# Antibody swaps against a UPF0235 protein

The target, UPF0235 protein A2X99_01575 from unclassified Deltaproteobacteria: MNRKSSSSSQNNPLPFIEETPKGVFIRVRLQPRSSKNAVEGVQENSLKIKLTAPPVEGEANRALIEFLSDILGIRKTALSIDSGTKSREKRVKVEGLGVKDIAQRLSVALNLD

The starting antibody Fv: VH: EVQLQESGPGLVQPSQSLSITCTVSGFSLSDFWTHWVRQSPGKGLEWLGVIYGSGRILYNAAFISRLSISKDNSKSQVFFKMNSLQTNDTAIYFCVRKDGDGFVLDYWGQGTLVTVSA VL: DVLMTQTPLSLPVSLGDQASISCRSSQTNIFLLFINPLEWYLQKPGQSPKLLIYKASNRASGVPDRFSGSGSGTDFTLKISRVEAADLGVYYCFQNLFNLLTFGGGTKLEIK

Here is the predicted structure of the unmutated complex.
Amino acid sequence: MNRKSSSSSQNNPLPFIEETPKGVFIRVRLQPRSSKNAVEGVQENSLKIKLTAPPVEGEANRALIEFLSDILGIRKTALSIDSGTKSREKRVKVEGLGVKDIAQRLSVALNLD
Amino acid sequence: EVQLQESGPGLVQPSQSLSITCTVSGFSLSDFWTHWVRQSPGKGLEWLGVIYGSGRILYNAAFISRLSISKDNSKSQVFFKMNSLQTNDTAIYFCVRKDGDGFVLDYWGQGTLVTVSA
Amino acid sequence: DVLMTQTPLSLPVSLGDQASISCRSSQTNIFLLFINPLEWYLQKPGQSPKLLIYKASNRASGVPDRFSGSGSGTDFTLKISRVEAADLGVYYCFQNLFNLLTFGGGTKLEIK
Repeated sequence: MNRKSSSSSQNNPLPFIEETPKGVFIRVRLQPRSSKNAVEGVQENSLKIKLTAPPVEGEANRALIEFLSDILGIRKTALSIDSGTKSREKRVKVEGLGVKDIAQRLSVALNLD
Repeated sequence: EVQLQESGPGLVQPSQSLSITCTVSGFSLSDFWTHWVRQSPGKGLEWLGVIYGSGRILYNAAFISRLSISKDNSKSQVFFKMNSLQTNDTAIYFCVRKDGDGFVLDYWGQGTLVTVSA
Repeated sequence: DVLMTQTPLSLPVSLGDQASISCRSSQTNIFLLFINPLEWYLQKPGQSPKLLIYKASNRASGVPDRFSGSGSGTDFTLKISRVEAADLGVYYCFQNLFNLLTFGGGTKLEIK
């Protein structure tokens, strides 16, 4: 693999995080109306996230940003939904953290589940 | 200006519970994570758990069955409780702030010595 | 369970010497090879630990450039190019990863 493709590189153990010329992104698959907010694991190159929020576009998106802000330890304004605003499959842009920083902070959350 | 201060019982008997209060100043508990670390005599440092700014908690697996962490943001206090103490739980207990920007343990309390002795 | 092994346990030096402290993680997880989440702390006598190095090689604010960290994966080194009296104390490495937040056993830097 090379870095110019949109696919994860073979040396990236976290295929749901991608570094591109436009920034660093997390691919997410949401499971709304869950019993709690949690990282469930990795499924099909996406980070699976359970949210208590209902499957209403604005509420799920806000809850996702709040959840990621909490577990990454960064401000909500450093996070934005780049694509998939109307989909359970979302691409979240992360400002101010590199791939390794995101991996480190998400790895702690993964261990909680 | 940032300070953390632990207040604990000093001496505890085996099988009893330990309660420590960490009082913080110069920052808001809702903005920072608070870790608990202990230092045993003749041993090194041991991480025990963390409470997030949001109130989410993560425990060291070795302690999860007997440890609880909580906080009151309005009082600027973090609470540490550990049950079923044994003599090998004798240690200095620290509360420690984790900086979100650097993701490091940047401010430590001075520690409180807890001795577990019959 | 992950062990962080520091060597040596005691390092006697003369002031002005170079000192070298090693830290090895028993963790074989591929995240260690990728992330380098290793920190170094100094605990001076009678004080709480203080951060020196994070992400294996980055100096914390206010830390002199005579301190340098290196390494990746499972093997890490802290070097002090010219030891001063203020550098004496116990050095701890710390793995900041995966709910495996683990300190090394410590290295006491002392005058021989």

The starting antibody meets the target around Asp70 to Gly73, along the helix bearing Lys100 to Ser107, and at the loop holding Pro13 and Leu14. H: and L: mark heavy- and light-chain residues, numbered sequentially along each chain; unprefixed residues are the target's.

Every structure and binding outcome here is computed, and none is measured. Each round is compared with the best design so far, and its swaps are dropped unless it wins.

## Round 1: H:Trp33Asn + H:Phe103Leu

What happens when CDR-H1 and CDR-H3 each give up an aromatic ring?

Result: The variant is expected to be a much weaker binder. H:Trp33 rests against Ile71 and Gly73, and H:Phe103 against Gln104 and Arg105. With the smaller replacements, no reliable pose emerges. Lost packing surface is a plausible cause, at either position.

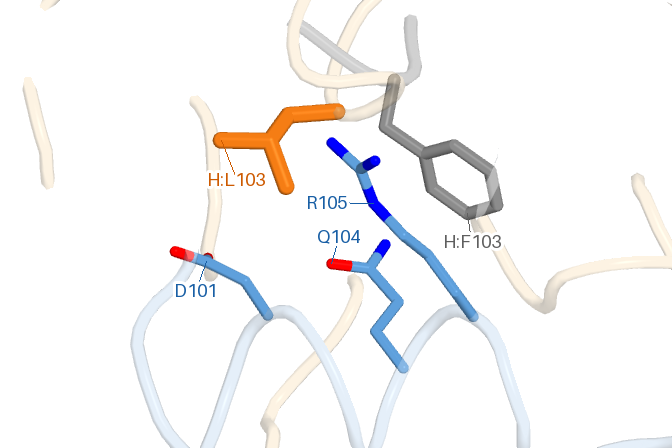
H:Phe103Leu near Asp101, Gln104 and Arg105, with the old side chain gray, the new one orange and target residues blue. The close-ups each come from a single predicted structure, whose polar contacts are dashed; the discussion ignores those that don't recur across predictions.

## Round 2: H:Leu58Asn + L:Ile30Phe

How does a polar amide in CDR-H2 fare alongside a ring in CDR-L1?

Result: This pair scores below the starting design. H:Leu58 only grazes Val108, and L:Ile30 has no consistent contact. The variant's placement is uncertain, and such faint original contacts do not explain the loss.

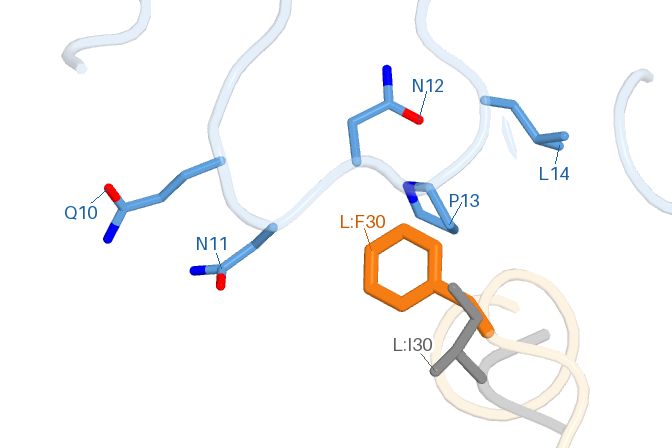
L:Ile30Phe overlaid on the earlier pose, beside Gln10 through Leu14.

## Round 3: H:Gly53Arg + H:Asp101Gly

What follows from adding a positive charge to CDR-H2 and removing a negative one from CDR-H3?

Result: The variant is expected to be a much stronger binder, and both swaps carry forward. Where H:Gly53 had no stable contact, arginine hydrogen-bonds to Ser69 and the backbones of Ser69 and Ile74, and lies against Gly73. Its long side chain carries donors well suited to the carbonyls at a helix end.

H:Gly101 keeps the aspartate's backbone hydrogen bond to Arg105, and H:Trp33 gains contact with Leu72. The arginine's bonds are an appealing explanation, but either swap could contribute.

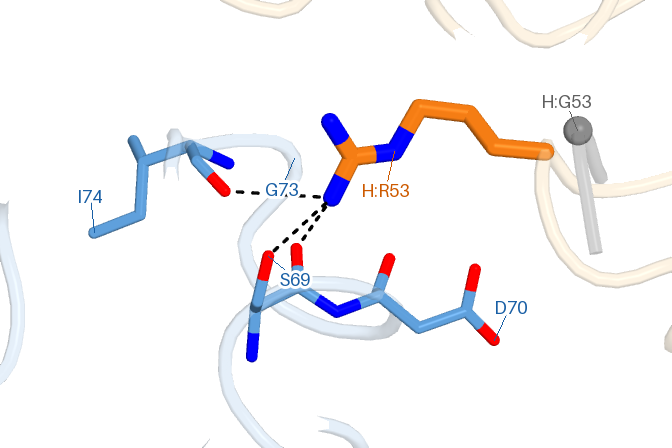
H:Gly53Arg with Ser69, Asp70, Gly73 and Ile74.

## Round 4: H:Tyr52Ile + H:Phe103Ser

How do a branched side chain in CDR-H2 and a hydroxyl in CDR-H3 compare with rings?

Result: The swaps are predicted to be harmful together. H:Tyr52 covers Asp70 and Ile71, whereas isoleucine reaches only Asp70. H:Ser103 trades packing on Gln104 and Arg105 for a hydrogen bond to Arg105. H:Trp33 exchanges Leu72 for Val108, and H:Leu58 and L:Ile30 gain contacts, apparently without making up for the rings.

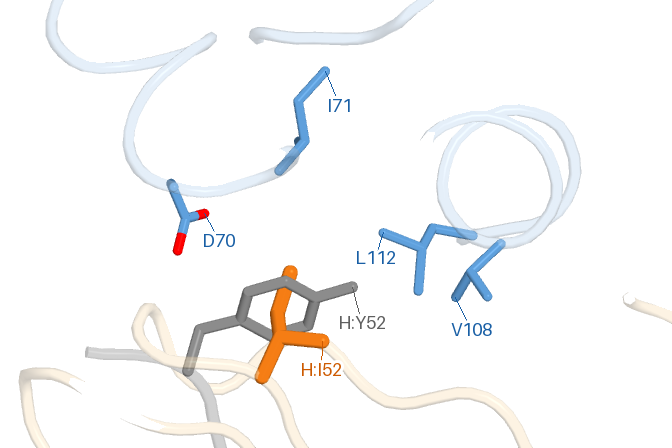
H:Tyr52Ile with Asp70, Ile71, Val108 and Leu112.

## Round 5: H:Trp33Arg + L:Phe98Tyr

What do a charge in CDR-H1 and an added hydroxyl in CDR-L3 bring?

Result: The design scores far below the best design so far. H:Trp33 lies on Leu72 and Gly73, and L:Phe98 on Val108; the variant cannot be placed with confidence. Both swaps add polar groups at nonpolar contacts, where shedding water may go unrewarded.

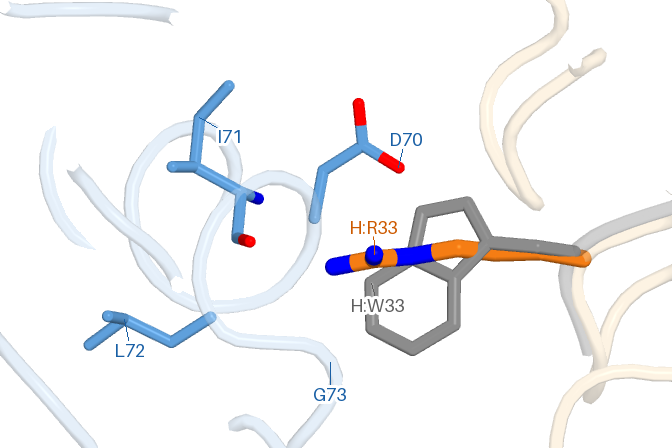
H:Trp33Arg superimposed on the earlier pose, near Asp70 through Gly73.

## Round 6: L:Leu97Phe + L:Asn99Asp

How does CDR-L3 respond to a ring and an acid?

Result: A weaker binder is expected. L:Leu97 sits against Gln104, while phenylalanine merely brushes Ser107. L:Asn99 skims Ser107 and Val108, and aspartate skims Asn111 instead. L:Pro37 picks up Gln104, but the rigid ring may fit this helix face less well than leucine.

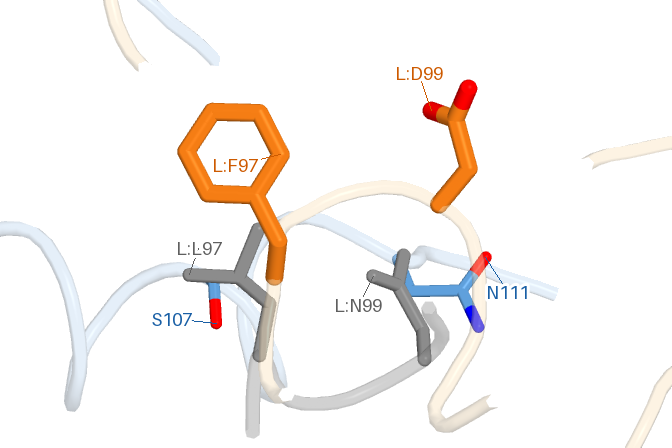
L:Leu97Phe + L:Asn99Asp near Ser107 and Asn111, with the old binder overlaid on the new pose.

## Round 7: H:Trp33Met + L:Ile35Val

What comes of smaller nonpolar side chains in CDR-H1 and CDR-L1?

Result: The pair scores above the best design so far, so both swaps stay. Tryptophan's packing on Leu72 and Gly73 gives way to light methionine contacts with Asp70, Ile71 and Gly73. L:Val35 holds Ala103 and Gln104 just as isoleucine did. These contacts do not account for the gain, though they show that H:33 need not be aromatic.

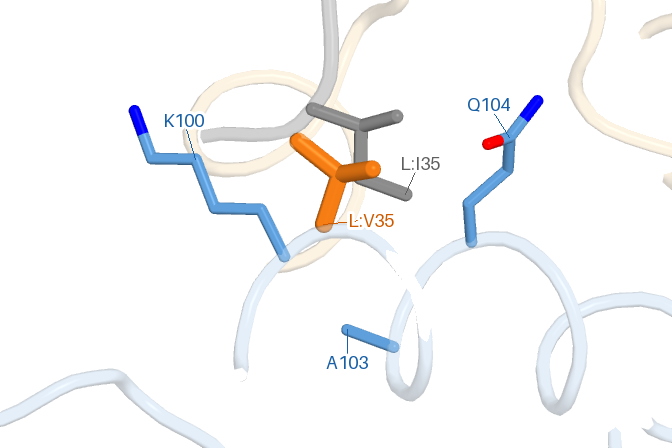
L:Ile35Val with Lys100, Ala103 and Gln104.

## Round 8: L:Leu97Phe + L:Leu101Arg

What if phenylalanine in CDR-L3 is paired with a nearby arginine?

Result: This combination is predicted to be very harmful. L:Leu97 now contacts Gln104 and Ser107, L:Leu101 has no lasting target contact, and the variant finds no dependable pose. The ring might fit poorly, or the arginine might disturb the antibody's own packing.

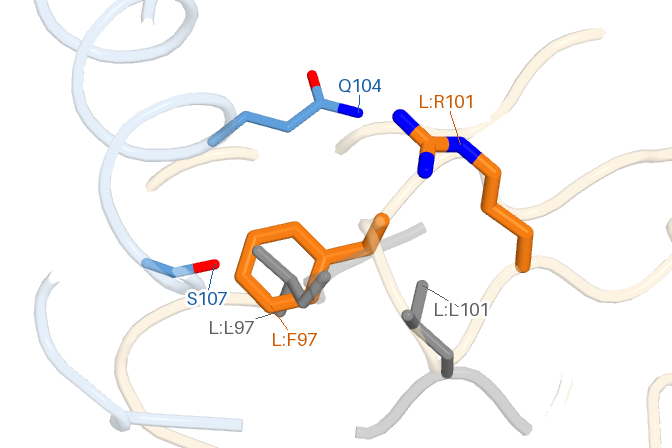
L:Leu97Phe + L:Leu101Arg with Gln104 and Ser107.

## Round 9: L:Phe34Leu + L:Leu97Phe

What happens when CDR-L1 and CDR-L3 trade phenylalanine and leucine?

Result: The exchange scores below the best design so far. L:Phe34 contacts Pro13 and Lys100 and makes a backbone hydrogen bond to Lys100; leucine touches Pro13 and Leu14 but loses Lys100. L:Phe97 keeps Ser107 and gives up Gln104. L:Val35 also loses Ala103, and L:Phe98 loses Val108, suggesting a looser hold along the helix.

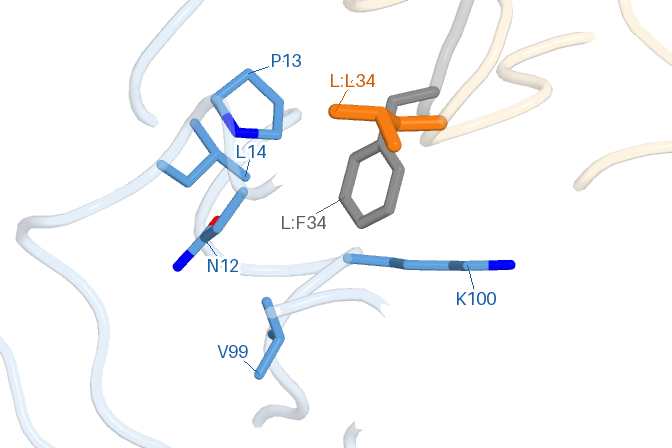
L:Phe34Leu with Asn12, Pro13, Leu14, Val99 and Lys100.

## Round 10: H:Tyr52Asp + H:Phe103Trp

How does an acid in CDR-H2 combine with a larger ring in CDR-H3?

Result: The variant is expected to be a far weaker binder. H:Tyr52 leans on Asp70, and H:Phe103 on Gln104 and Arg105; after the swaps, the pose is unresolved. Aspartate could repel Asp70, and tryptophan may be the wrong shape for phenylalanine's space.

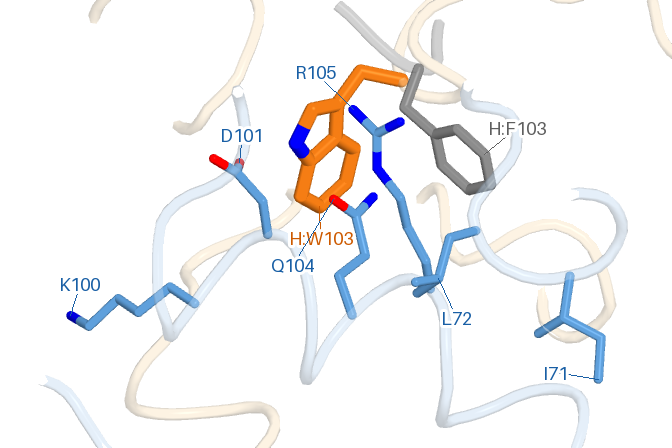
H:Phe103Trp overlaid on the earlier pose, near Ile71, Leu72, Asp101, Gln104 and Arg105.

## Round 11: H:Ser54Asp + L:Thr28Ala

What is the effect of replacing hydroxyl-bearing residues in CDR-H2 and CDR-L1?

Result: The design scores far below the best design so far, and its placement is unreliable. H:Ser54 nestles against Asp70, hydrogen-bonding through both backbone and side chain, while L:Thr28 makes no regular contact. Putting an acid in place of a donor beside Asp70 is the likelier problem, though it is not tested alone.

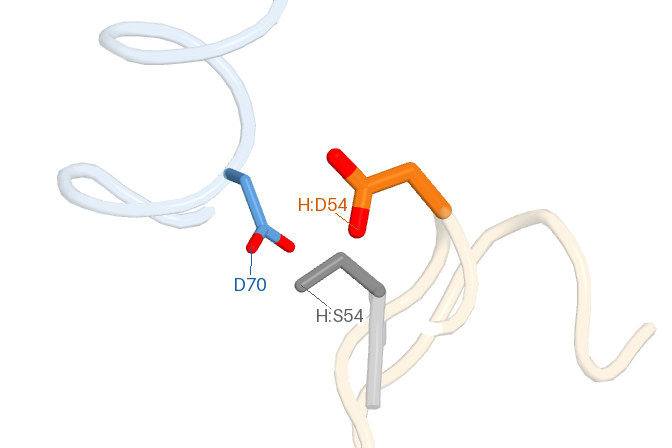
H:Ser54Asp beside Asp70.

## Round 12: H:Arg53Gly + H:Arg56Phe

How does CDR-H2 fare with glycine and phenylalanine in place of its arginines?

Result: These swaps are predicted to be strongly harmful, leaving no trustworthy pose. Glycine cannot supply H:Arg53's hydrogen bonds to Ser69 and Ile74. H:Arg56, which began with a salt bridge to Asp70, now only skims Asn37, Phe67, Asp70 and Leu112. The loss fits a role for H:Arg53, but the second swap prevents a clean test.

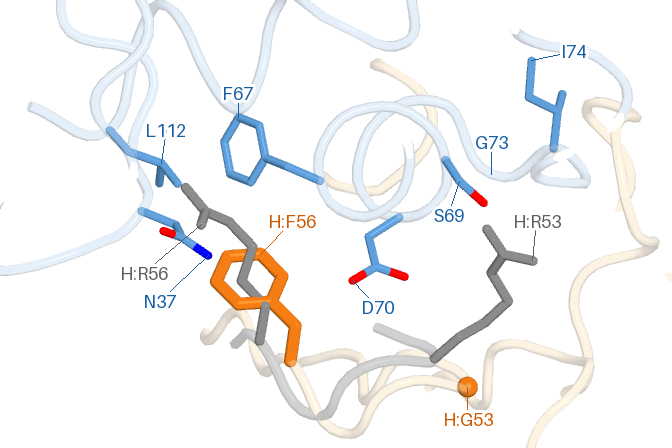
H:Arg53Gly + H:Arg56Phe with Asn37, Phe67, Ser69, Asp70, Gly73, Ile74 and Leu112.

## Round 13: H:Tyr52Gly + H:Arg56Leu

What about glycine and leucine in this same loop?

Result: A much weaker binder is expected, and its position on the target is unclear. Glycine removes the ring resting on Asp70 and may loosen the loop. Leucine removes H:Arg56's positive charge from the vicinity of that acid. Either could matter.

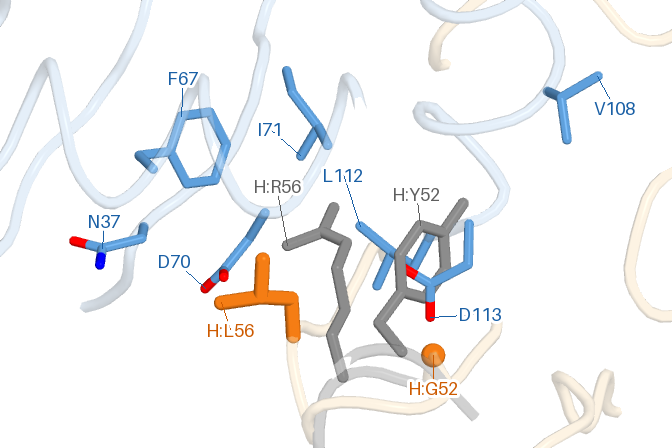
H:Tyr52Gly + H:Arg56Leu near Asn37, Phe67, Asp70, Ile71, Val108 and Leu112.

## Round 14: H:Leu58Arg + H:Phe103Val

How do arginine in CDR-H2 and valine in CDR-H3 work together?

Result: The pair scores far below the best design so far, with no convincing pose. H:Leu58 by now packs against Val108, a nonpolar partner ill suited to a charge. Valine probably cannot span Gln104 and Arg105 as H:Phe103 does.

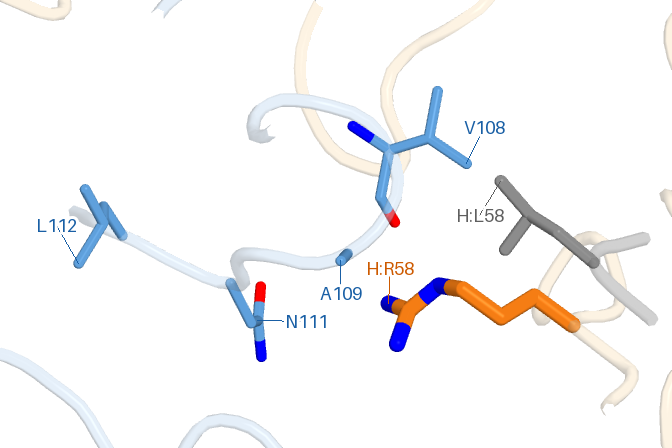
H:Leu58Arg with Val108, Ala109, Asn111 and Leu112.

## Round 15: H:Gly100Arg + L:Phe98Trp

What does extra bulk do in CDR-H3 and CDR-L3?

Result: The changes are predicted to be very harmful. H:Gly100 makes a backbone hydrogen bond to Arg105, and L:Phe98 rests on Val108. The variant has no well-defined pose. Arginine could crowd or repel Arg105, while tryptophan could overfill the space beside Val108.

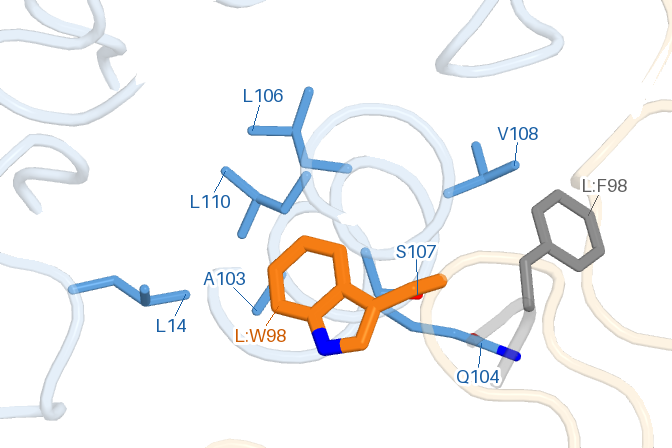
L:Phe98Trp superimposed on the earlier pose, near Leu14, Ala103, Gln104, Ser107, Val108 and Leu110.

## Round 16: H:Arg56Tyr + L:Phe34Asn

What happens when CDR-H2 gains a ring and CDR-L1 gives one up?

Result: The variant is expected to be a weaker binder. The pose shifts, and H:Tyr56 turns arginine's glancing contacts into packing on Ala38, Phe67 and Ile71. H:Arg53 gains a salt bridge and a backbone hydrogen bond with Asp70.

L:Asn34 keeps the backbone bond to Lys100 but loses the ring's packing on Pro13 and Lys100. L:Phe31 gains Pro13, yet it and L:Val35 leave Ala103, and L:Phe98 leaves Val108. The light chain's losses may outweigh the heavy chain's gains.

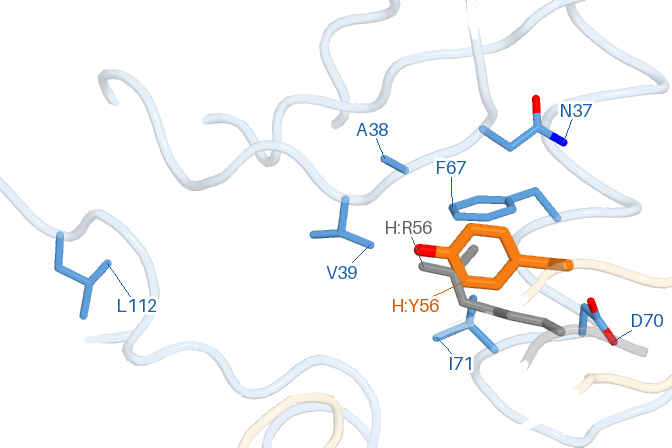
H:Arg56Tyr with Asn37, Ala38, Val39, Phe67, Asp70, Ile71 and Leu112.

## Round 17: L:Phe31Ile + L:Asn99Pro

How do isoleucine in CDR-L1 and proline in CDR-L3 fare?

Result: The pair is predicted to be helpful, and both swaps are kept. L:Phe31 touches Leu14, Ala103, Ser107 and Leu110; isoleucine instead meets Pro13, Leu14 and Leu112, all nonpolar partners. L:Ile30 also gains Pro13. L:Pro99 gives up asparagine's contact with Asn111 but might stiffen its loop. Neither swap can take the credit alone.

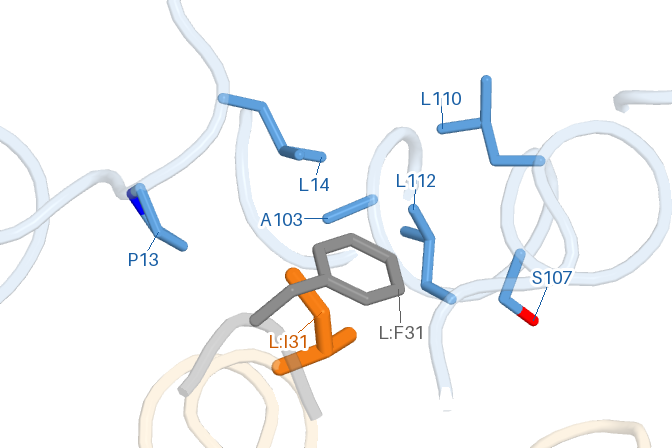
L:Phe31Ile with Pro13, Leu14, Ala103, Ser107, Leu110 and Leu112.

## The resulting design

The best design overall carries H:Trp33Met + H:Gly53Arg + H:Asp101Gly + L:Phe31Ile + L:Ile35Val + L:Asn99Pro. It scores far above the start, and its interface is predicted with confidence.

Its sequence: VH: EVQLQESGPGLVQPSQSLSITCTVSGFSLSDFMTHWVRQSPGKGLEWLGVIYRSGRILYNAAFISRLSISKDNSKSQVFFKMNSLQTNDTAIYFCVRKDGGGFVLDYWGQGTLVTVSA VL: DVLMTQTPLSLPVSLGDQASISCRSSQTNIILLFVNPLEWYLQKPGQSPKLLIYKASNRASGVPDRFSGSGSGTDFTLKISRVEAADLGVYYCFQNLFPLLTFGGGTKLEIK

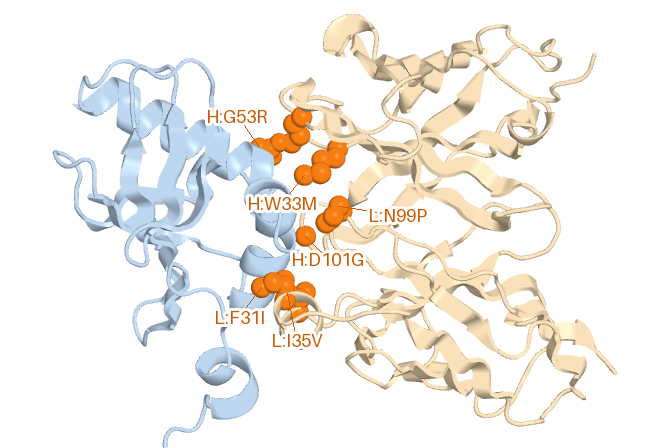
The whole final complex, with the target pale blue, the binder pale orange and side chains that differ from the start as orange spheres.

## What this target wants

Around Ser69 to Ile74, the predictions favor hydrogen-bond donors: H:Arg53 for Ser69 and the Ile74 backbone, and H:Ser54 for Asp70, with H:Tyr52 packed alongside.

Along the Lys100 to Val108 helix, they favor fitted nonpolar side chains: H:Phe103 on Gln104 and Arg105, L:Val35 and L:Leu97 on Gln104, and H:Leu58 and L:Phe98 on Val108. Glycines at H:100 and H:101 bond to Arg105 through their backbones, as L:Asn96 does to Gln104, and L:Lys55 forms a salt bridge with the target's Asp101. At the Pro13 loop, the models favor isoleucines at L:30 and L:31, with L:Phe34 bridging to Lys100.

The predictions disfavor acids beside Asp70, arginine at H:33, H:58 or H:100, bulkier side chains at L:97 and L:98, and replacing H:Tyr52, H:Phe103 or L:Phe34. Because every swap comes with a partner, each of these preferences remains an inference.